The binder covers a patch of the bacterial transcriptional regulator MraZ in which a helical face, mixing charged and nonpolar side chains, lies beside a loop and both ends of the chain. The binder is a 64-residue minibinder that meets this surface with two helices. All structures and binding effects described here are computed predictions, not experimental measurements.

Target sequence: MFVGTFEHSLDDKGRVVLPSTFRSYVADRGFLSKLDGCLGLWTPEEFETVASLLRDRVREGQVSSDALRVFAADAAEVRPDSQGRISIPQRLRDFAGFERDLIVNGRLDRIEIWSVDRWNDVATTADQNLADAVVDLGI

Starting binder sequence: NNEDRESEASRKRRIAYFERMIGEAKEFIKKNSDNGEDTKAAKAELVSLEKKRKEAKKALAAAQ

This is the structural model for those sequences.
């Protein structure tokens, strides 16, 4: 379970150190996915669970197949290095609008990674709507 | 028919996912009452999860 909000930075190579309390859960590997306005970082088990739920919702007509593609097919497997850093592919950094300063935030079943600017906008105005970002994907 | 059975199963899996998350959030809040910032965040998630579970249960009932 992931809880807490941490301020971290991208280095010159597009890497971010994970908070120490999160590292053991994805020490072997994790999956980065696109979410509404941010990136999600998942354990392999939770990524499979959520992907399965999204496939169900696409079959039911509740989620578009394009939304599932954005979530699953554009995802990237990441492996933290010996210092607990993950490399974030440029395409995902561009999607999320990352600059240097990031928020790494626990959302129970996942880690979310936000630009500081987007986090401040969302956290002050739409805490309730942020909770709904995953609902649009049906999770 | 097979499509109706699979759709019901899918809706039940979604409800089970929310119920698991609700249980984990409640346990976290109980265990971490001395960390007000973290429990505040978990309580906000709990409210959202309970709304999603209620909506998912309505969708299952309407499909039956």
């Amino acid at each position: 379970m992931f809880v807490g909000t941490f301020e971290h930075s991208l280095d010159d190579k597009g890497r971010v150190v994970l908070p120490s309390t999160f590292r053991s859960y994805v020490a072997d590997r994790g999956f980065l996915s696109k979410l509404d306005g941010c990136l999600g970082l998942w354990t392999p088990e939770e990524f499979e669970t959520v992907a399965s739920l999204l496939r169900d919702r696409v079959r039911e007509g509740q989620v578009s197949s394009d939304a599932l593609r954005v979530f699953a097919a554009d995802a990237a497997e990441v492996r933290p290095d010996s210092q607990g850093r993950i490399s974030i592919p440029q395409r995902l950094r561009d999607f999320a609008g990352f600059e240097r300063d990031l928020i790494v935030n626990g959302r129970l079943d996942r880690i979310e990674i936000w630009s500081v600017d987007r986090w401040n906008d969302v956290a002050t105005t739409a805490d309730q709507n942020l909770a709904d970002a995953v609902v649009d994907l049906g999770i | 028919n097979n499509e109706d059975r699979e759709s019901e199963a899918s809706r039940k899996r979604r409800i089970a996912y929310f119920e698991r998350m609700i249980g984990e959030a409640k346990e976290f809040i109980k265990k971490n009452s001395d960390n007000g910032e973290d429990t505040k965040a978990a309580k906000a998630e709990l409210v959202s999860l309970e709304k999603k579970r209620k909506e998912a249960k309505k969708a299952l009932a309407a499909a039956q």

The target's helical face runs from Glu46 to Glu60, and the loop carries Arg107, Leu108 and Asp109. Met1 and Val3 sit at one end of the target chain, Gly138 and Ile139 at the other. Each candidate is built on the running best, initially the starting design, and compared with it.

## Candidate 1: A25S

Does A25S strengthen predicted binding to the target?

No, predicted binding gets weaker. Ala25, in the binder's first helix, only grazes target Met1 and Leu108, and with serine the binder cannot be placed reliably. A polar hydroxyl may be a poor match for these two nonpolar neighbors.

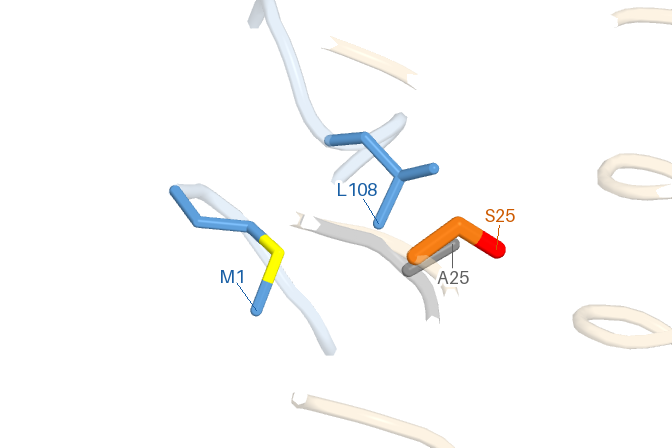
A25S is shown with target Met1 and Leu108, with the old side chain gray, the new one orange and target residues blue. Dashes in these pictures mark polar contacts in a single prediction; the text goes by what most predictions agree on, which may be fewer bonds.

## Candidate 2: R20N

What would you predict R20N does to target engagement?

Engagement is expected to weaken. Arg20, in the binder's first helix, forms a salt bridge with target Glu46, whereas the variant has no dependable binding position. Asparagine is short and neutral, so it probably cannot replace that charge pairing.

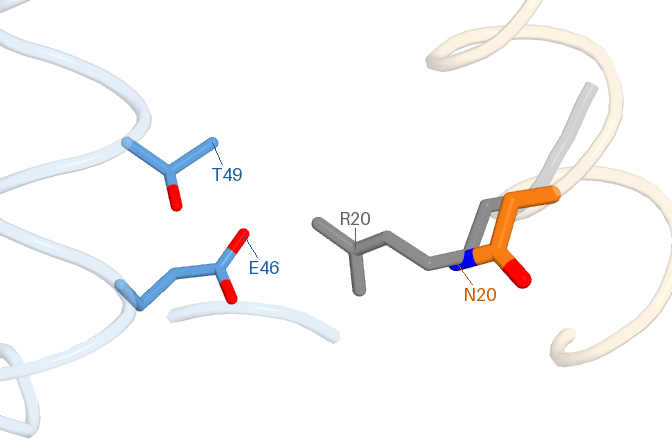
R20N is laid onto the earlier design's pose, with target Glu46 and Thr49.

## Candidate 3: K52Y

Can you tell whether K52Y compromises modelled binding?

Yes, modelled binding is compromised. Lys52, in the binder's second helix, brushes Ile139, the target's last residue. The variant's placement is uncertain, but a rigid aromatic ring may suit this chain end less well than a flexible, positive side chain.

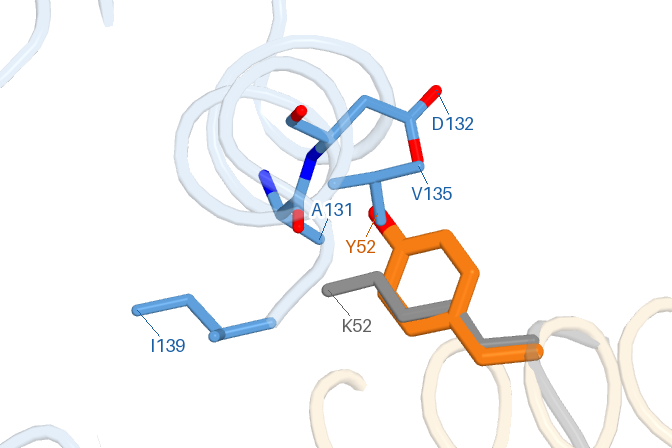
K52Y is laid onto the earlier design's pose, with target Ala131, Asp132, Val135 and Ile139.

## Candidate 4: K52Q

Is K52Q expected to strengthen binding?

No, binding is expected to weaken. Binder Lys52 lightly contacts target Ile139, and glutamine leaves the complex without a trustworthy arrangement. Both replacements tried here remove a positive charge, which suggests that the charge helps.

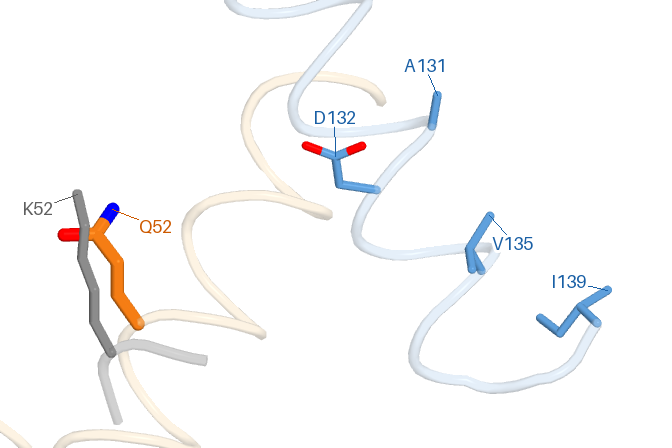
K52Q is shown with target Ala131, Asp132, Val135 and Ile139.

## Candidate 5: E24V/E45Y

What consequence would you predict for E24V/E45Y?

The prediction is weaker engagement. Glu24, in the binder's first helix, rests against target Met1. Glu45, in its second, lies against target Arg107 and Leu108 and forms a salt bridge with the arginine. The variant removes both negative charges, but its contacts are unresolved, and neither swap can be blamed alone.

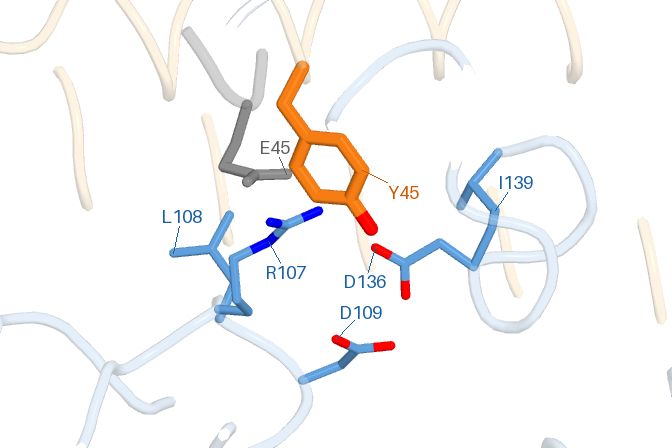
E45Y is shown with target Arg107, Leu108, Asp109, Asp136 and Ile139.

## Candidate 6: M21L

Does M21L compromise predicted binding?

It doesn't; predicted binding becomes far stronger, and this candidate is the new running best. Met21, in the binder's first helix, contacts target Leu108 and Asp109. Leucine keeps the Asp109 contact, while binder Tyr17, a turn away, gains one with target Val50. A shorter, less flexible nonpolar side chain may let the helix seat better, although these modest changes do not fully explain so large a gain.

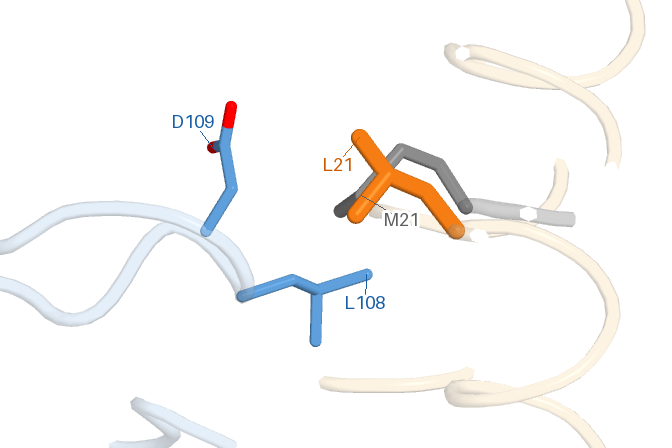
M21L is shown with target Leu108 and Asp109.

## Candidate 7: L21Y/F28D

Does L21Y/F28D strengthen computed binding?

No, computed binding gets far weaker. Binder Leu21 sits against target Asp109, and Phe28, further along the same binder helix, covers target Val3. The variant finds no convincing position. Tyrosine may crowd the loop and aspartate removes a nonpolar ring, but their effects cannot be separated here.

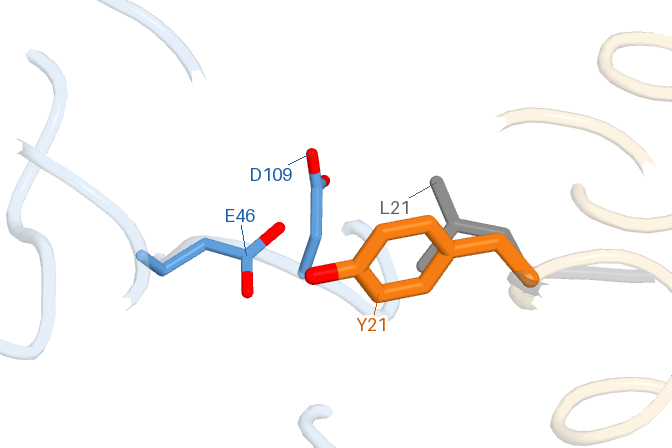
L21Y is laid onto the earlier design's pose, with target Glu46 and Asp109.

## Candidate 8: R11T/L21K

How would you expect R11T/L21K to affect engagement?

Much weaker engagement is predicted. In the binder's first helix, Arg11 only skims target Glu60 and Gln62, while Leu21 contacts target Asp109. The new contacts cannot be assigned. Lysine might seem a natural partner for that aspartate, yet partly burying its charge could be costly. R11T may also contribute.

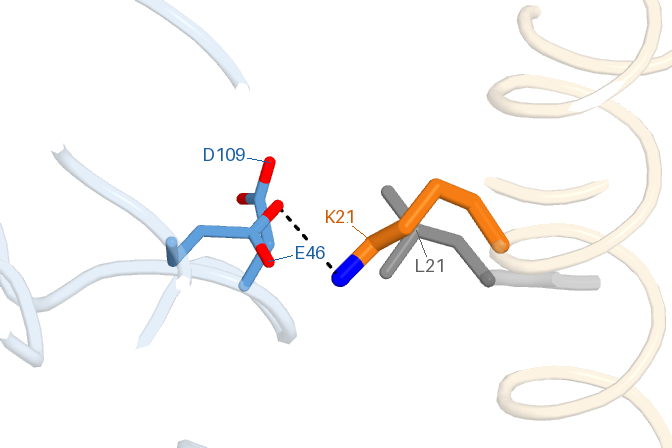
L21K is shown with target Glu46 and Asp109.

## Candidate 9: A42V

Is A42V predicted to compromise binding?

No, it strengthens predicted binding and joins M21L in the running best. Ala42, in the binder's second helix, hardly reaches target Val3, whereas valine nestles against both Val3 and Leu108. Its extra methyl groups plausibly fill space between these nonpolar side chains.

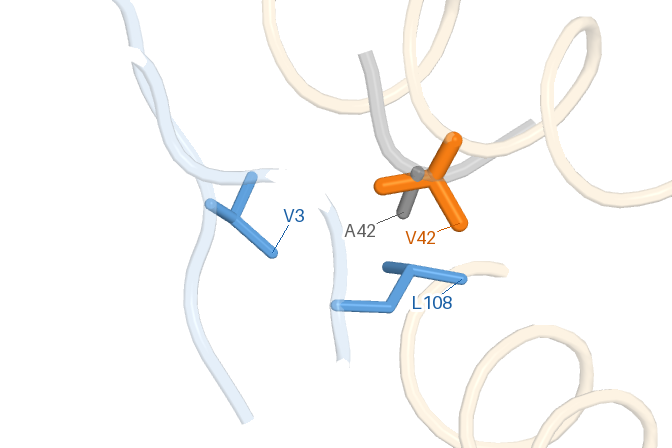
A42V is shown with target Val3 and Leu108.

## Candidate 10: S7L/E45L

Does S7L/E45L strengthen modelled binding?

Yes, modelled binding strengthens, and both swaps are carried forward. Early in the binder's first helix, Leu7 lies against target Glu60, which serine scarcely reaches. Binder Leu45 keeps glutamate's contacts with target Arg107 and Leu108 but gives up the salt bridge, and binder Val42 loses its Leu108 contact. Added nonpolar surface may outweigh these losses, though the credit belongs to the pair.

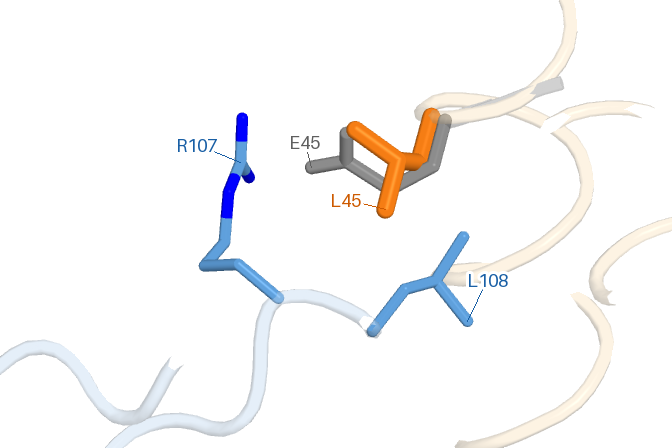
E45L is shown with target Arg107 and Leu108.

## Candidate 11: F28D

What do you predict for engagement with F28D alone?

Engagement is predicted to weaken. Binder Asp28 still contacts target Met1 and Val3, as phenylalanine does, but binder Asp38 loses its contact with Val3. A small, charged side chain probably covers this nonpolar patch less effectively than a ring, even when it touches the same residues.

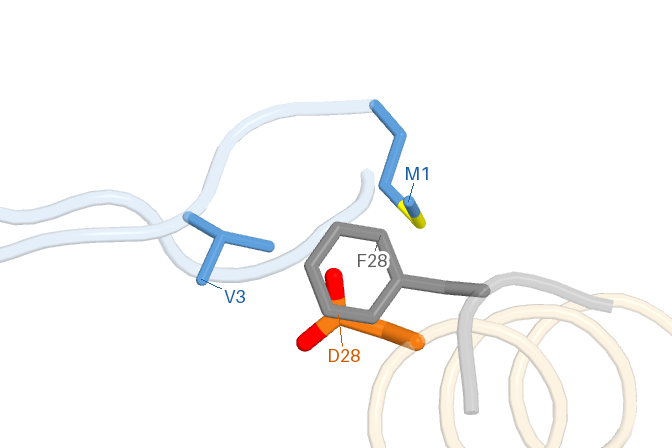
F28D is shown with target Met1 and Val3.

## Candidate 12: R20N/D38H

Can you tell whether R20N/D38H compromises predicted binding?

Yes, predicted binding suffers. The binder loses Arg20's salt bridge to target Glu46 and, in its second helix, Asp38's contact with target Val3. Neither replacement finds a lasting partner. Binder Tyr17 gains a hydrogen bond to target Glu46 and packing against Thr49 and Asp109, apparently too little to compensate. R20N is unfavorable alone in candidate 2, while the share of D38H is unknown.

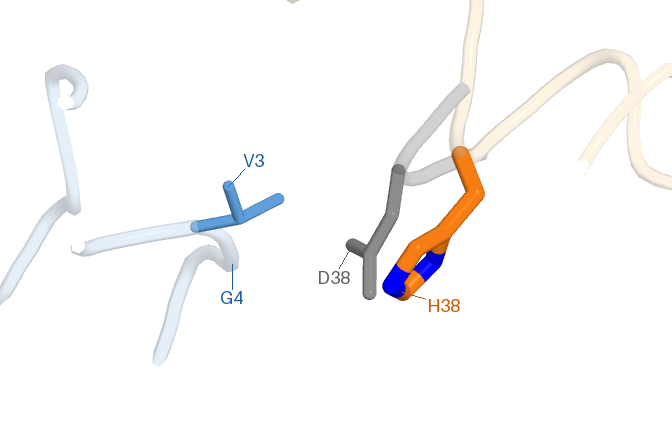
D38H is shown with target Val3 and Gly4.

## Candidate 13: R14Y

Does R14Y strengthen predicted binding?

No, predicted binding stays about the same, so the running best stands. Arg14, in the binder's first helix, lies against target Arg57 despite their like charges, and hydrogen bonds to the backbone of target Gly138. Tyrosine keeps both interactions, removes the charge conflict and adds a hydrogen bond to Arg57.

Elsewhere, binder Tyr17 and Leu21 gain contacts with target Ile139 and Leu108, respectively, while binder Lys52 loses a hydrogen bond to the Ile139 backbone. Gains and losses may cancel.

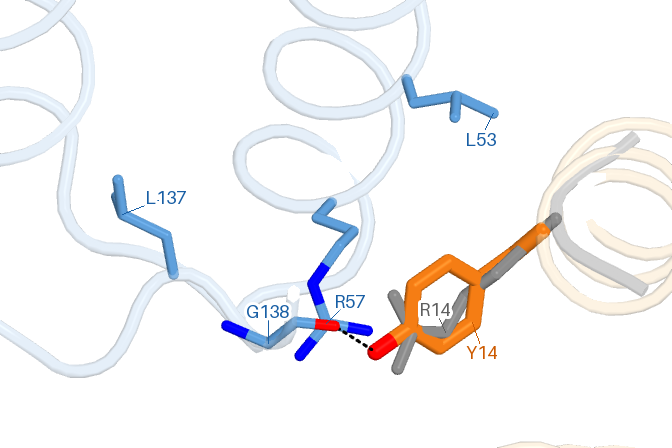
R14Y is shown with target Leu53, Arg57, Leu137 and Gly138.

## Candidate 14: R14Y/L45E

What consequence do you expect from R14Y/L45E?

Essentially no change in engagement is predicted, and neither swap is kept. Binder Tyr14 again hydrogen bonds to target Arg57 and Gly138. Binder Glu45 restores the salt bridge to target Arg107 and still contacts Leu108. Since R14Y alone changes little, glutamate and leucine seem comparable at position 45. That hints at a role for S7L in candidate 10, though it is not tested alone.

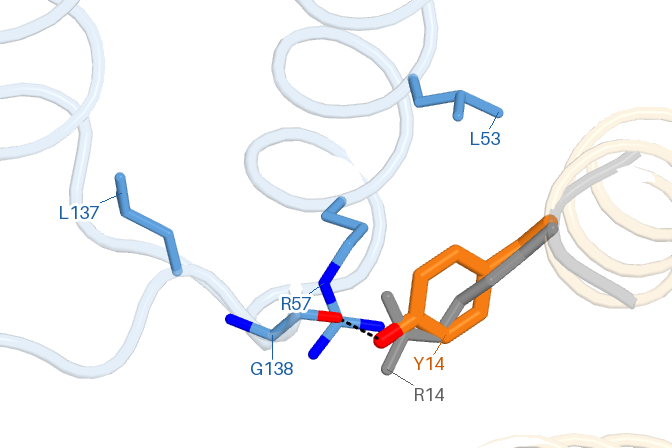
The R14Y swap of this pair is shown with target Leu53, Arg57, Leu137 and Gly138.

## Candidate 15: R20M/D38A

Does R20M/D38A compromise computed binding?

Yes, computed binding is severely compromised. Binder Met20 merely grazes target Glu46, where arginine forms a salt bridge, and binder Ala38 loses aspartate's contact with target Val3. Binder Tyr17 gains the same contacts as in candidate 12, but binder Arg14 loses its hydrogen bond to target Gly138. A long side chain without charge seems insufficient at position 20, although D38A may share responsibility.

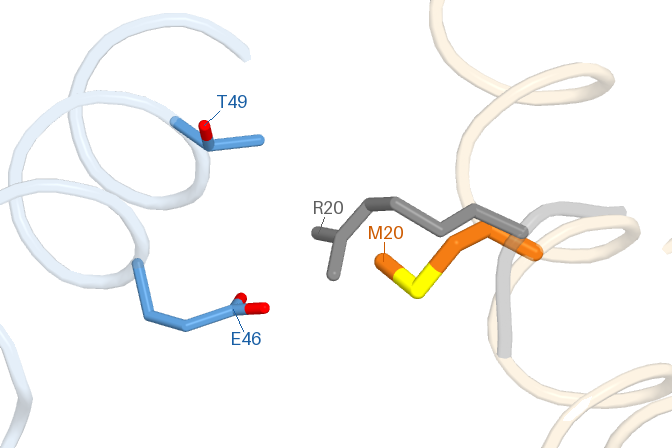
R20M is shown with target Glu46 and Thr49.

## Candidate 16: K43R

Is K43R predicted to strengthen binding?

No, predicted binding is about the same, and lysine stays. At this position in the binder's second helix, neither side chain consistently reaches the target. The swap also preserves charge, so the interface probably feels little difference.

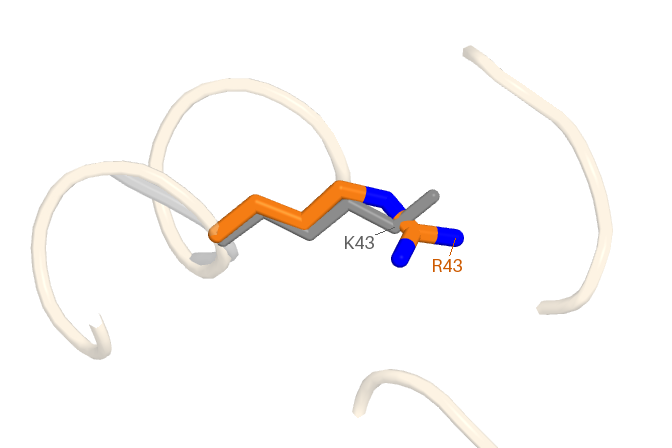
K43R is shown with no target residue close enough to be drawn.

## Candidate 17: F28Y

What would you predict F28Y does to engagement?

Engagement is expected to hold steady, and the swap is not adopted. Binder Tyr28 covers target Met1 and Val3, as phenylalanine does. Together with F28D, this suggests that the ring is useful and an added hydroxyl is tolerated.

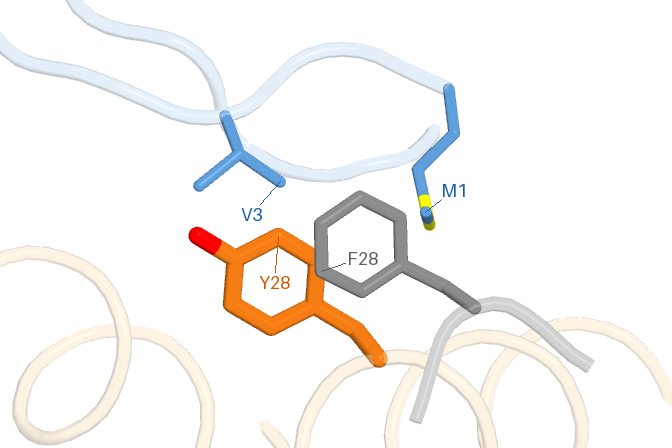
F28Y is shown with target Met1 and Val3.

## Candidate 18: R13Q/R14A

Can you tell whether R13Q/R14A compromises modelled binding?

Yes, modelled binding is far weaker. Arg13, in the binder's first helix, forms a salt bridge with target Asp56, despite lying near the target's positive Arg59. Glutamine only brushes target Ser52, Leu53 and Asp56. Binder Ala14 loses arginine's hydrogen bond to target Gly138 and scarcely reaches Leu53 and Arg57. Together, the shorter side chains probably loosen this stretch of helix.

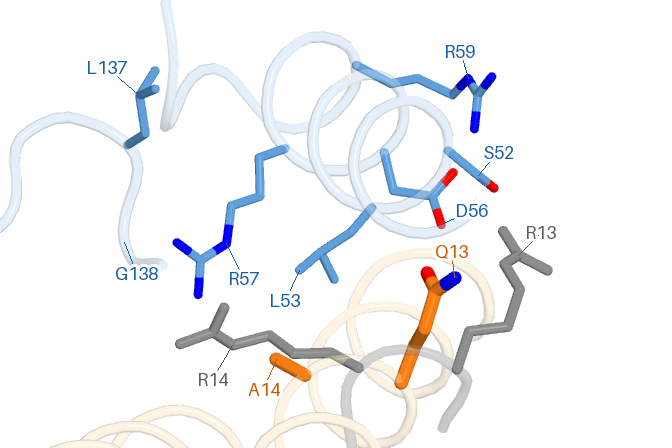
R13Q/R14A is shown with target Ser52, Leu53, Asp56, Arg57, Arg59, Leu137 and Gly138.

## Candidate 19: R11H

Does R11H strengthen computed binding?

No, computed binding stays about the same, and the running best is unchanged. Like arginine, binder His11 makes only glancing contact with target Glu60. Binder Arg14 trades its hydrogen bond to target Gly138 for a salt bridge to Glu60, possibly an even exchange.

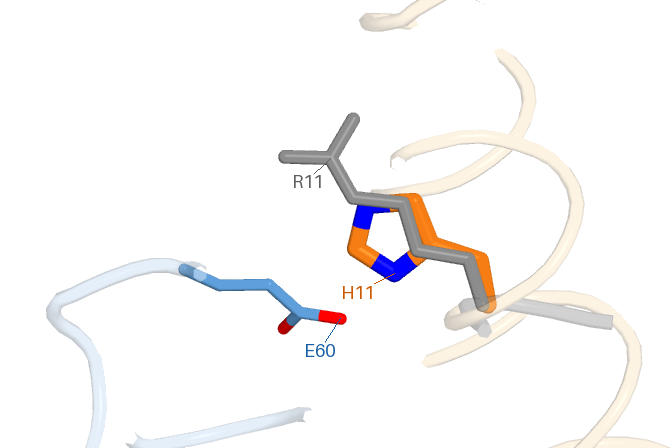
R11H is shown with target Glu60.

## The overall best

Candidate 10 ranks best. It carries S7L/M21L/A42V/E45L, has a confidently modelled interface and is predicted to bind far better than the starting design.

Final binder sequence: NNEDRELEASRKRRIAYFERLIGEAKEFIKKNSDNGEDTKAVKALLVSLEKKRKEAKKALAAAQ

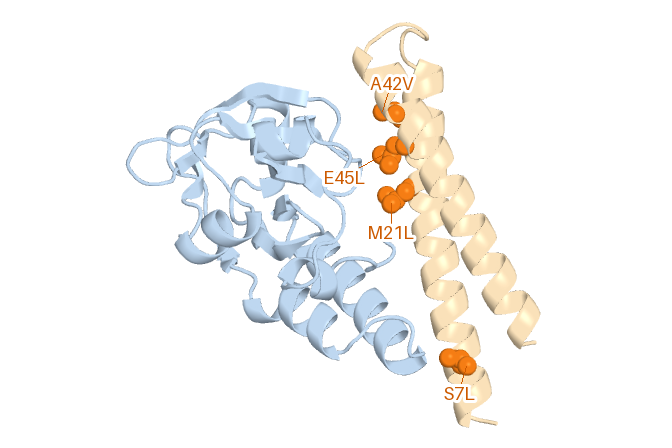
The whole final complex is shown with the target pale blue, the binder pale orange and side chains that differ from the start as orange spheres.

Against the target's helical face, the predictions favor arginines at binder positions 13 and 20, paired with target Asp56 and Glu46. Between them, binder Tyr17, which is never varied, rests on target Val50 and Leu53 and hydrogen bonds to Asp109. Binder position 14 suits a large hydrogen-bonding side chain, either arginine or tyrosine, and leucine at 7 may help by reaching target Glu60.

Against the loop and chain ends, the predictions favor binder Leu21 beside target Asp109, an aromatic ring at binder position 28 over target Met1 and Val3, and binder Val42 next to Val3. Binder position 45 accepts leucine or glutamate, and Lys52 is preferred near target Ile139. Binder Asp38 is a cautious residue to keep, since it is replaced only alongside Arg20.

The predictions argue against neutralizing binder position 20 or 52, shortening 13 and 14 together, or placing serine at 25 or aspartate at 28 beside the target's nonpolar patch. Tyrosine and lysine at binder position 21 also look risky, though each is seen only with a second swap.